# Antibody variants against the BrnT toxin

An isoleucine ends the sequence of the target, a bacterial BrnT family toxin, and residues from both chains of the starting antibody Fv gather around it. All structures here are modelled, and every effect on binding is predicted by scoring them rather than measured.

Target: MNIEFDPKKAAGNLKKHGVPFDEAASCLLDPLALARDDPDAGGEVRLVLLGMSHAGRLLTVCYTLRDAETVRLISARKATKKEESYYAQGI

Starting design: VH: QVQLVQSGAEVKKPGASVKVSCKASGYTSTEFIIHWVRQAPGQGLEWMGRIDFEDGETKYAPRLQDRVTMTRDTSTSTVYMELSSLRSEDTAVYYCARFESLLVKWYWGQGTTVTVSS VL: DVVMTQSPLSLPVTLGQPASISCKSSQSLRITSVQNDLHWFQQRPGQSPRRLIYKASNRDSGVPDRFSGSGSGTDFTLKISRVEAEDVGVYYCMQYLNFQMTFGQGTRLEIK

Backbone model:
Amino acid sequence: MNIEFDPKKAAGNLKKHGVPFDEAASCLLDPLALARDDPDAGGEVRLVLLGMSHAGRLLTVCYTLRDAETVRLISARKATKKEESYYAQGI
Amino acid sequence: QVQLVQSGAEVKKPGASVKVSCKASGYTSTEFIIHWVRQAPGQGLEWMGRIDFEDGETKYAPRLQDRVTMTRDTSTSTVYMELSSLRSEDTAVYYCARFESLLVKWYWGQGTTVTVSS
Amino acid sequence: DVVMTQSPLSLPVTLGQPASISCKSSQSLRITSVQNDLHWFQQRPGQSPRRLIYKASNRDSGVPDRFSGSGSGTDFTLKISRVEAEDVGVYYCMQYLNFQMTFGQGTRLEIK
Repeated sequence: MNIEFDPKKAAGNLKKHGVPFDEAASCLLDPLALARDDPDAGGEVRLVLLGMSHAGRLLTVCYTLRDAETVRLISARKATKKEESYYAQGI
Repeated sequence: QVQLVQSGAEVKKPGASVKVSCKASGYTSTEFIIHWVRQAPGQGLEWMGRIDFEDGETKYAPRLQDRVTMTRDTSTSTVYMELSSLRSEDTAVYYCARFESLLVKWYWGQGTTVTVSS
Repeated sequence: DVVMTQSPLSLPVTLGQPASISCKSSQSLRITSVQNDLHWFQQRPGQSPRRLIYKASNRDSGVPDRFSGSGSGTDFTLKISRVEAEDVGVYYCMQYLNFQMTFGQGTRLEIK
């Protein structure tokens, strides 16, 4: 799996949300992660994943699938209380 | 022990409504989501919708959204599914279901048979 | 709407022989390069459904290792390496994107 991102967006996300994109990328490996689509994406397919990071934080990660091997990260933040409840209830 | 217990079988006429209950017992938390899934005789499983027990937020299957209503009663830990304008094709077993993350397990109610006949 | 199509719909199998069930989705179920939102459920006669496989290939707790899942994108397979009498029932593929369940039609497995 290849991870790509805009470095300026990664720096802004760290400043705004306190979440490094390398930590956000680790959520993509959580086998219990939950996903939803983003219906407002325009011409770009966007997904939102709720997953546990390697640092033990539950994160909400916004990204796109560039192809079968490549994920482009857009943003990441800590999960809300509502999202924590959804993750605890799982699939 | 966590259990989902549903109300008993019902027989209805076309055009009537049915309200099936699902009581969650053995739970200490109100933070759970209940799904409703039905199964017509000899047919597969059809998702009808879900309700978040904590705040009452619902999402319904598009095919049913104009006829289905889900509610909950926090004082009795019970959720309800009401299906209106019943048709013969609504004859099915109706299940409530919930995932328990601590046990990584789905819990299903025992099912409620609803028969719609003239 | 996502459509999930299973084949075969009826699967008679000799005891001890392998079984294979296909599930095809109308849309890609890929959520990452390695994760697909595809799950398998078993419903034994007279029982409520139970999950066997999650995220295409992960065996649920307590599920025998003769059950395995594979596939990605739009094409998925459930395999039973050696069918036992207790495996009789209906098998469903399911996707759970947006916390909404969509099931395949089911595959009825019988011992012939």

Antibody residues carry H: for the heavy chain or L: for the light chain, and target residues have no prefix. Numbering is sequential along each chain. The starting design is the first lead.

## Round 1: L:R30K

L:R30 in CDR-L1 lies against L65 and A68. Replacing it with lysine is predicted to be harmless but brings no gain, so the current lead stays. The lysine hydrogen-bonds to the A68 backbone, which may offset contacts lost here and in CDR-H3.

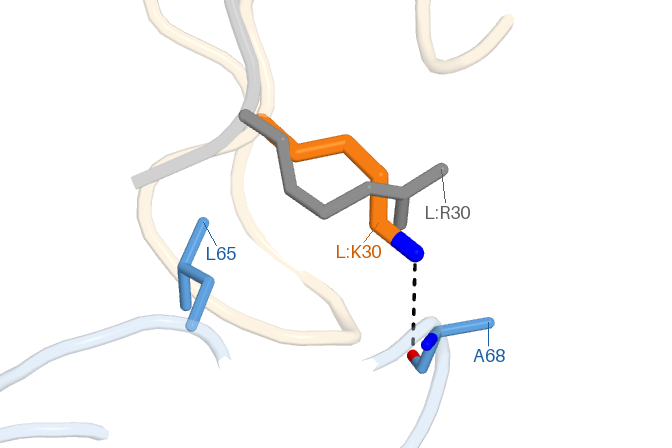
L:R30K beside L65 and A68, with the old side chain gray, the new one orange and target residues blue. Here and below, any dashes link polar atoms that lie close in one sampled model; the text goes by what most predictions agree on, which may be fewer bonds.

## Round 2: H:F99L

In CDR-H3, H:F99 covers the target's tail at Q89, G90 and I91. The leucine variant ranks about the same and is not kept. Leucine reaches only G90, suggesting that the ring's wider coverage is dispensable.

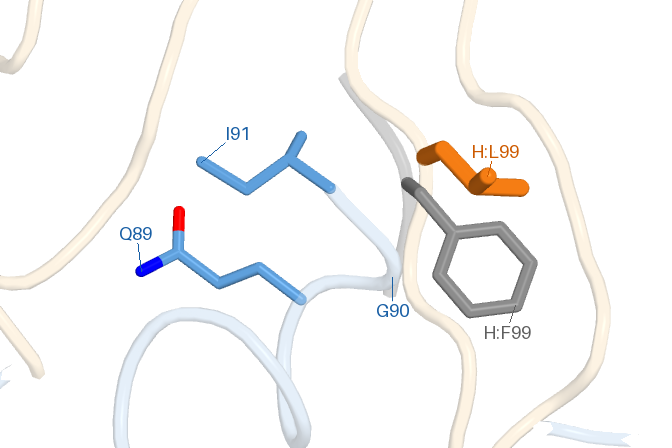
H:F99L with Q89, G90 and I91.

## Round 3: L:V34I/L:K55I/L:Y96V

L:K55 in CDR-L2 hydrogen-bonds to the backbone of P31 and A33 and, like L:Y96, touches I91. L:V34 has no steady partner. The modelled interface deteriorates, and the set is dropped. No reliable pose emerges. Isoleucine cannot make lysine's side-chain hydrogen bonds, a plausible cost, though any of the three mutations could be responsible.

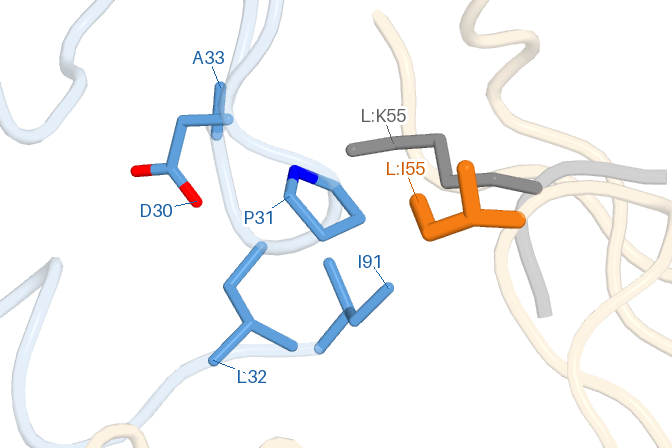
L:K55I laid onto the lead's pose, near P31, A33 and I91.

## Round 4: L:T32I

L:T32 in CDR-L1 rests against L28. Isoleucine here is predicted to be harmful, so threonine stays. The variant's placement is uncertain, but added bulk or loss of the hydroxyl may disturb the loop.

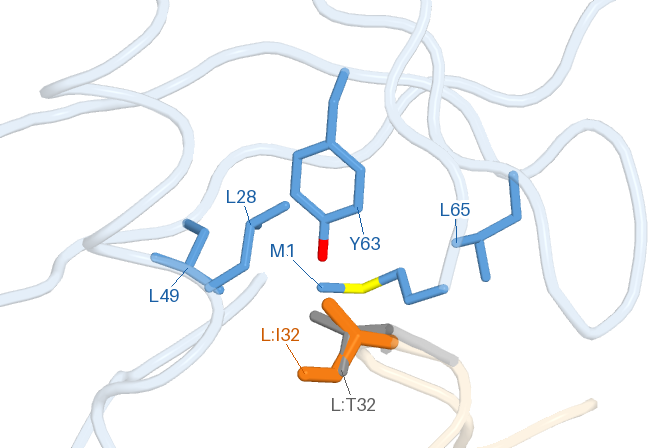
L:T32I among M1, L28, L49, Y63 and L65.

## Round 5: H:E57L/H:E100D/L:L97N

H:E57 forms a salt bridge with K82 and a hydrogen bond with Y86. H:E100 grazes A88 and Q89, while L:L97 lies along A35, R36 and D37. The variant is level by the score, leaving the current lead in place.

Neither new heavy-chain residue holds a steady contact, but L:N97 hydrogen-bonds to D37 and H:D52 gains a bond to Y86. The acidic H:D52 and H:D55 also pair with K82, which may make H:E57 redundant.

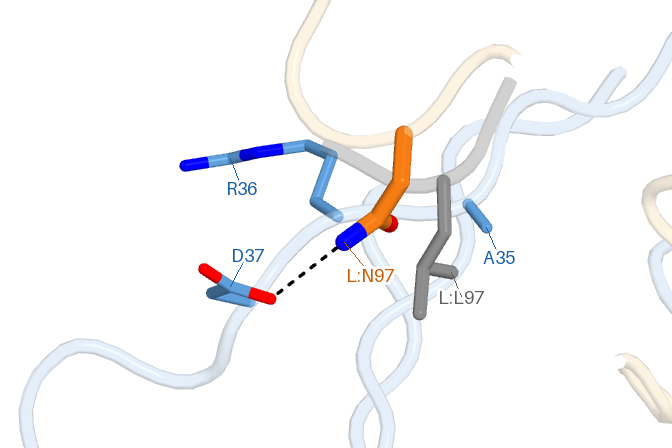
L:L97N alongside A35, R36 and D37.

## Round 6: L:T32R

The threonine touching L28 now becomes a long, positively charged arginine. This variant ranks worse and is set aside. Its contacts cannot be assigned with confidence. Together with round 4, the result suggests limited room here for larger side chains, whether charged or nonpolar.

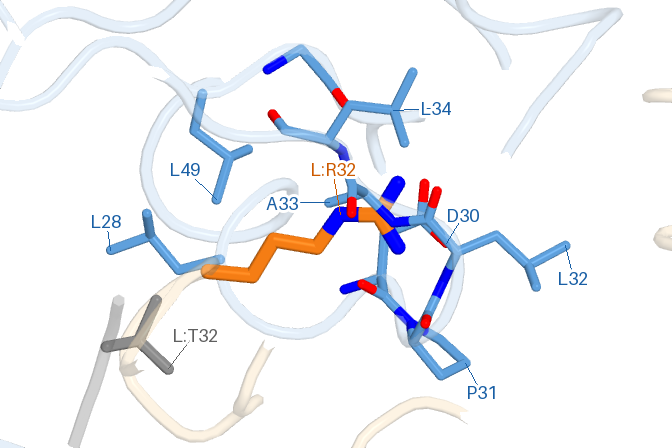
L:T32R superimposed on the lead's pose, near L28, D30, L34 and L49.

## Round 7: L:Q35W/L:Y54I/L:F99V

L:Q35 hydrogen-bonds to the backbone of L28 and D30, framework residue L:Y54 meets L32, and L:F99 in CDR-L3 contacts L34 and Y86. The combination is inferior by the score and goes no further. It yields no dependable pose. Trading glutamine's amide for a bulky indole may break the backbone bonds, but that mutation is not tested alone.

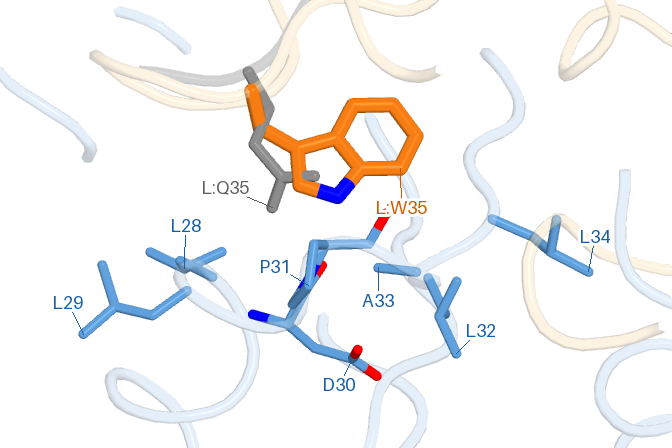
L:Q35W laid onto the lead's pose, beside target residues L28 through L34.

## Round 8: L:I31V

L:I31 touches A35 and bonds to Y63 through its own backbone. Shortening it to valine leaves the ranking essentially unchanged, and isoleucine is retained. Both interactions survive, so the extra carbon appears to matter little.

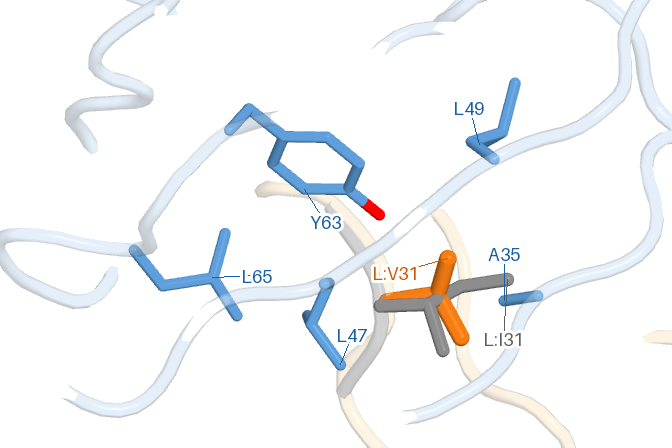
L:I31V with A35, L47, L49, Y63 and L65.

## Round 9: H:E31Q/H:F99V/L:K55G

The H:E31 backbone bonds to Q89, H:F99 covers Q89 through I91, and L:K55 holds the P31 and A33 backbone while touching I91. Together the mutations are predicted to be harmful, and none is kept. The pose is unresolved. As in round 3, losing the lysine's amino group is a possible cause, confounded by the accompanying changes.

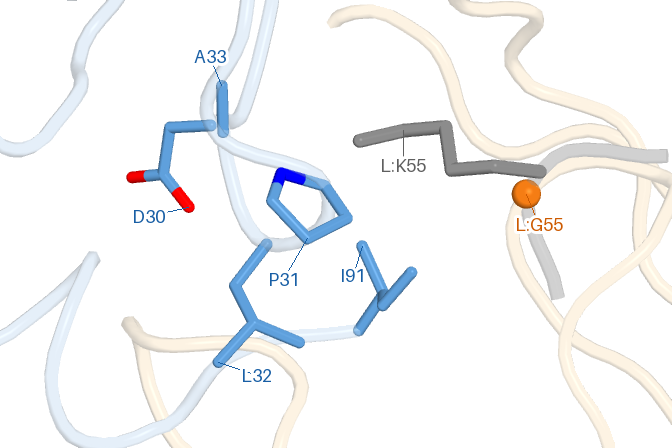
L:K55G overlaid on the lead's pose, with P31, A33 and I91.

## Round 10: H:D52E

H:D52 in CDR-H2 forms a salt bridge with K82. Lengthening it to glutamate is predicted to be harmless, without displacing the current lead. Keeping the negative charge may suffice, although the pose is too uncertain to show that the bridge survives.

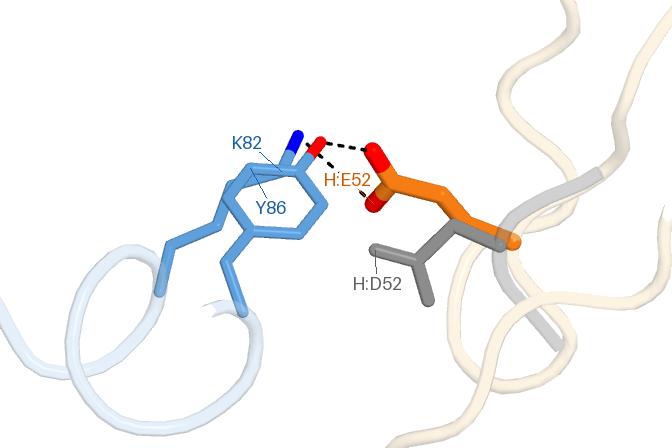
H:D52E near K82 and Y86.

## Round 11: L:S33P

L:S33 in CDR-L1 sits against M1 and E69. With proline, the modelled interface improves greatly, and this variant becomes the current lead. L:P33 keeps both partners and adds A68 and V71. Its nonpolar ring probably fills this patch better than serine does, and its restricted backbone may steady the loop.

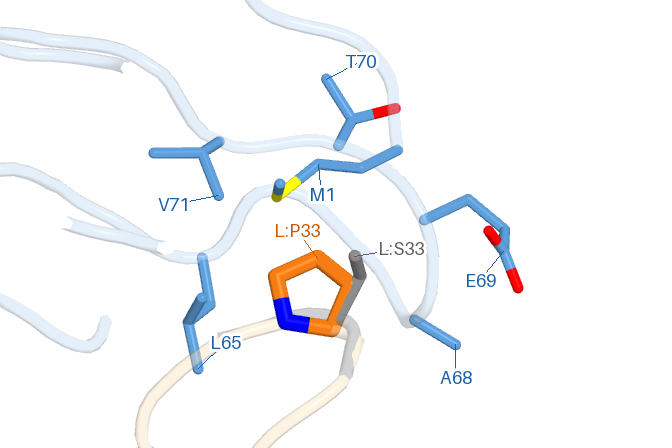
L:S33P among M1, A68, E69 and V71.

## Round 12: L:T32N/L:P33A/L:Q35N

Within CDR-L1, L:T32 touches L28, L:P33 meets M1, A68, E69 and V71, and L:Q35 bonds to the L28 and D30 backbone. The triple mutant ranks far worse and is discarded.

L:N35 preserves those bonds, and L:N32 touches M1 and bonds to the L28 backbone. L:A33, however, retains only M1. Given round 11, losing proline is a likely contributor, though the asparagines may share the cost.

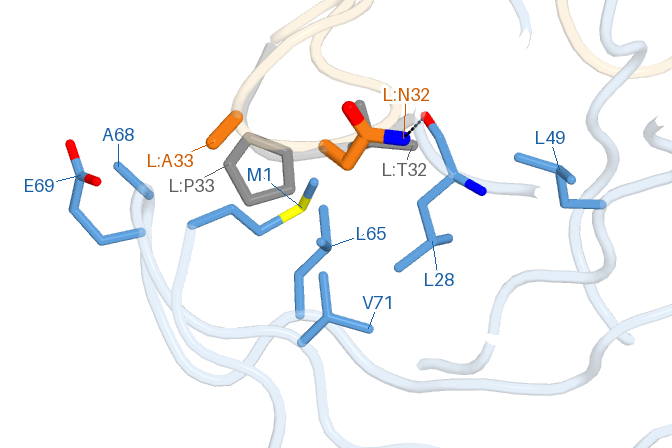
L:T32N/L:P33A with M1, L28, A68, E69 and V71.

## Round 13: H:I33E/H:S101Y/L:T32A

H:I33 leans on Y86 and Q89, its backbone bonding to the latter. H:S101 bonds to the A88 backbone, and L:T32 contacts L28. By the score this set is far inferior, so the current lead stands.

The contacts do not readily explain why. H:E33 keeps its partners and adds a bond to Y86, H:Y101 reaches L32, Y87 and A88, and L:A32 still meets L28, although L:P33 loses A68. Partly burying a charged glutamate might outweigh the additions.

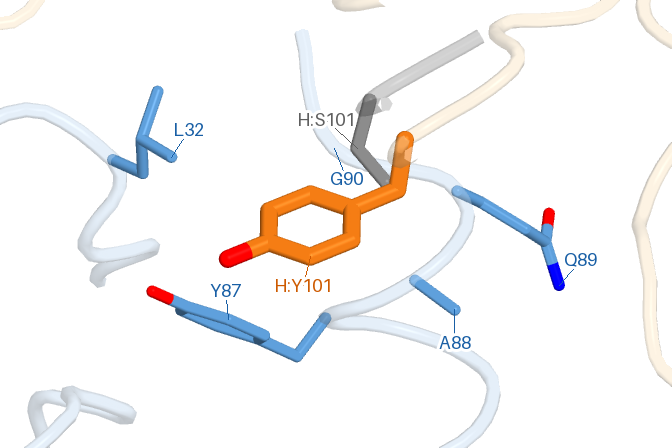
H:S101Y near L32, Y87, A88, Q89 and G90.

## Round 14: H:R50A/L:K55L/L:F99I

In the current lead, H:R50 lies against Y86 and hydrogen-bonds to it, L:K55 bonds to the P31 and A33 backbone, and L:F99 contacts L34 and Y86. The modelled interface deteriorates sharply, and the mutations are dropped. With no trustworthy pose, the loss of two basic hydrogen-bond donors is only a tentative explanation.

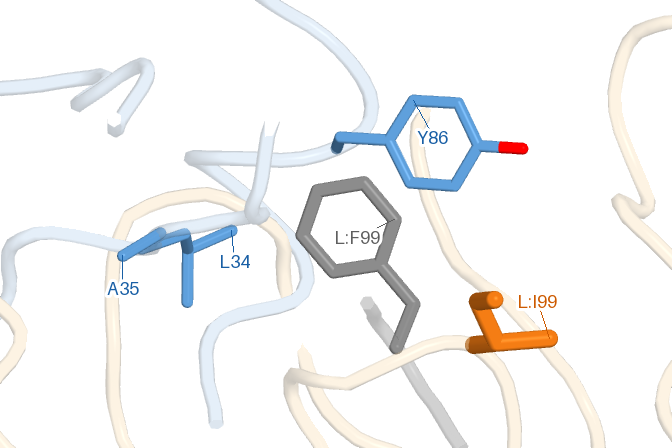
L:F99I placed on the lead's pose, beside L34, A35 and Y86.

## Round 15: H:F99Y/H:V104L/L:F99G

H:F99 now touches G90 and I91, H:V104 has no steady target contact, and L:F99 meets L34 and Y86. The combination is predicted to be helpful and becomes the current lead.

H:Y99 rests on G90, the longer H:L104 reaches L32, and L:G99 only brushes R36. Nearby, H:I33 gains I91, L:Y96 gains R36, and L:L97 forms a backbone-to-backbone bond with D37, while L:N98 loses contacts along that strand. New hydrophobic contact at L32 and a resettled CDR-L3 may both help, but no single mutation can take the credit.

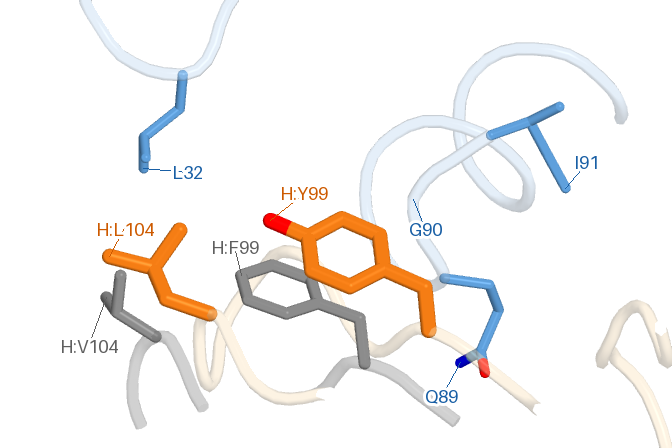
H:F99Y/H:V104L with L32, Q89, G90 and I91.

## The highest-ranked design

The best design carries L:S33P plus H:F99Y/H:V104L/L:F99G. It ranks far better than the start, and its interface is predicted with moderate confidence.

Final design: VH: QVQLVQSGAEVKKPGASVKVSCKASGYTSTEFIIHWVRQAPGQGLEWMGRIDFEDGETKYAPRLQDRVTMTRDTSTSTVYMELSSLRSEDTAVYYCARYESLLLKWYWGQGTTVTVSS VL: DVVMTQSPLSLPVTLGQPASISCKSSQSLRITPVQNDLHWFQQRPGQSPRRLIYKASNRDSGVPDRFSGSGSGTDFTLKISRVEAEDVGVYYCMQYLNGQMTFGQGTRLEIK

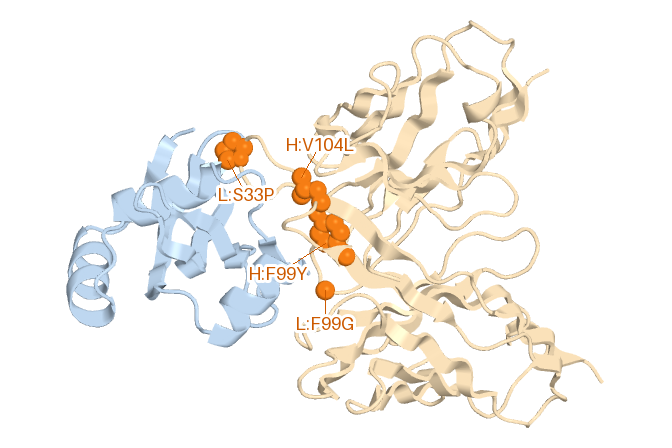
The final complex, with the target pale blue, the antibody pale orange and side chains that differ from the start as orange spheres.

## What the predictions favor

The clearest preference is for proline at L:33, against M1, A68, E69 and V71. Beside it, the predictions favor a compact threonine at L:32 facing L28, and accept isoleucine or valine at L:31.

The best model meets the target backbone from L28 to A33 with the hydrogen-bond donors L:Q35 and L:K55, and pairs K82 with acids at H:52 and H:55. Nonpolar or aromatic side chains cover other patches: H:I33 and L:Y96 at I91, H:Y99 at G90, H:L104 at L32, and L:L97 along A35 to D37. L:99 needs no ring in this combination.

The predictions argue against isoleucine or arginine at L:32. On evidence from combined mutations only, they also discourage removing L:K55 or H:R50, placing tryptophan at L:35, or putting an acid at H:33.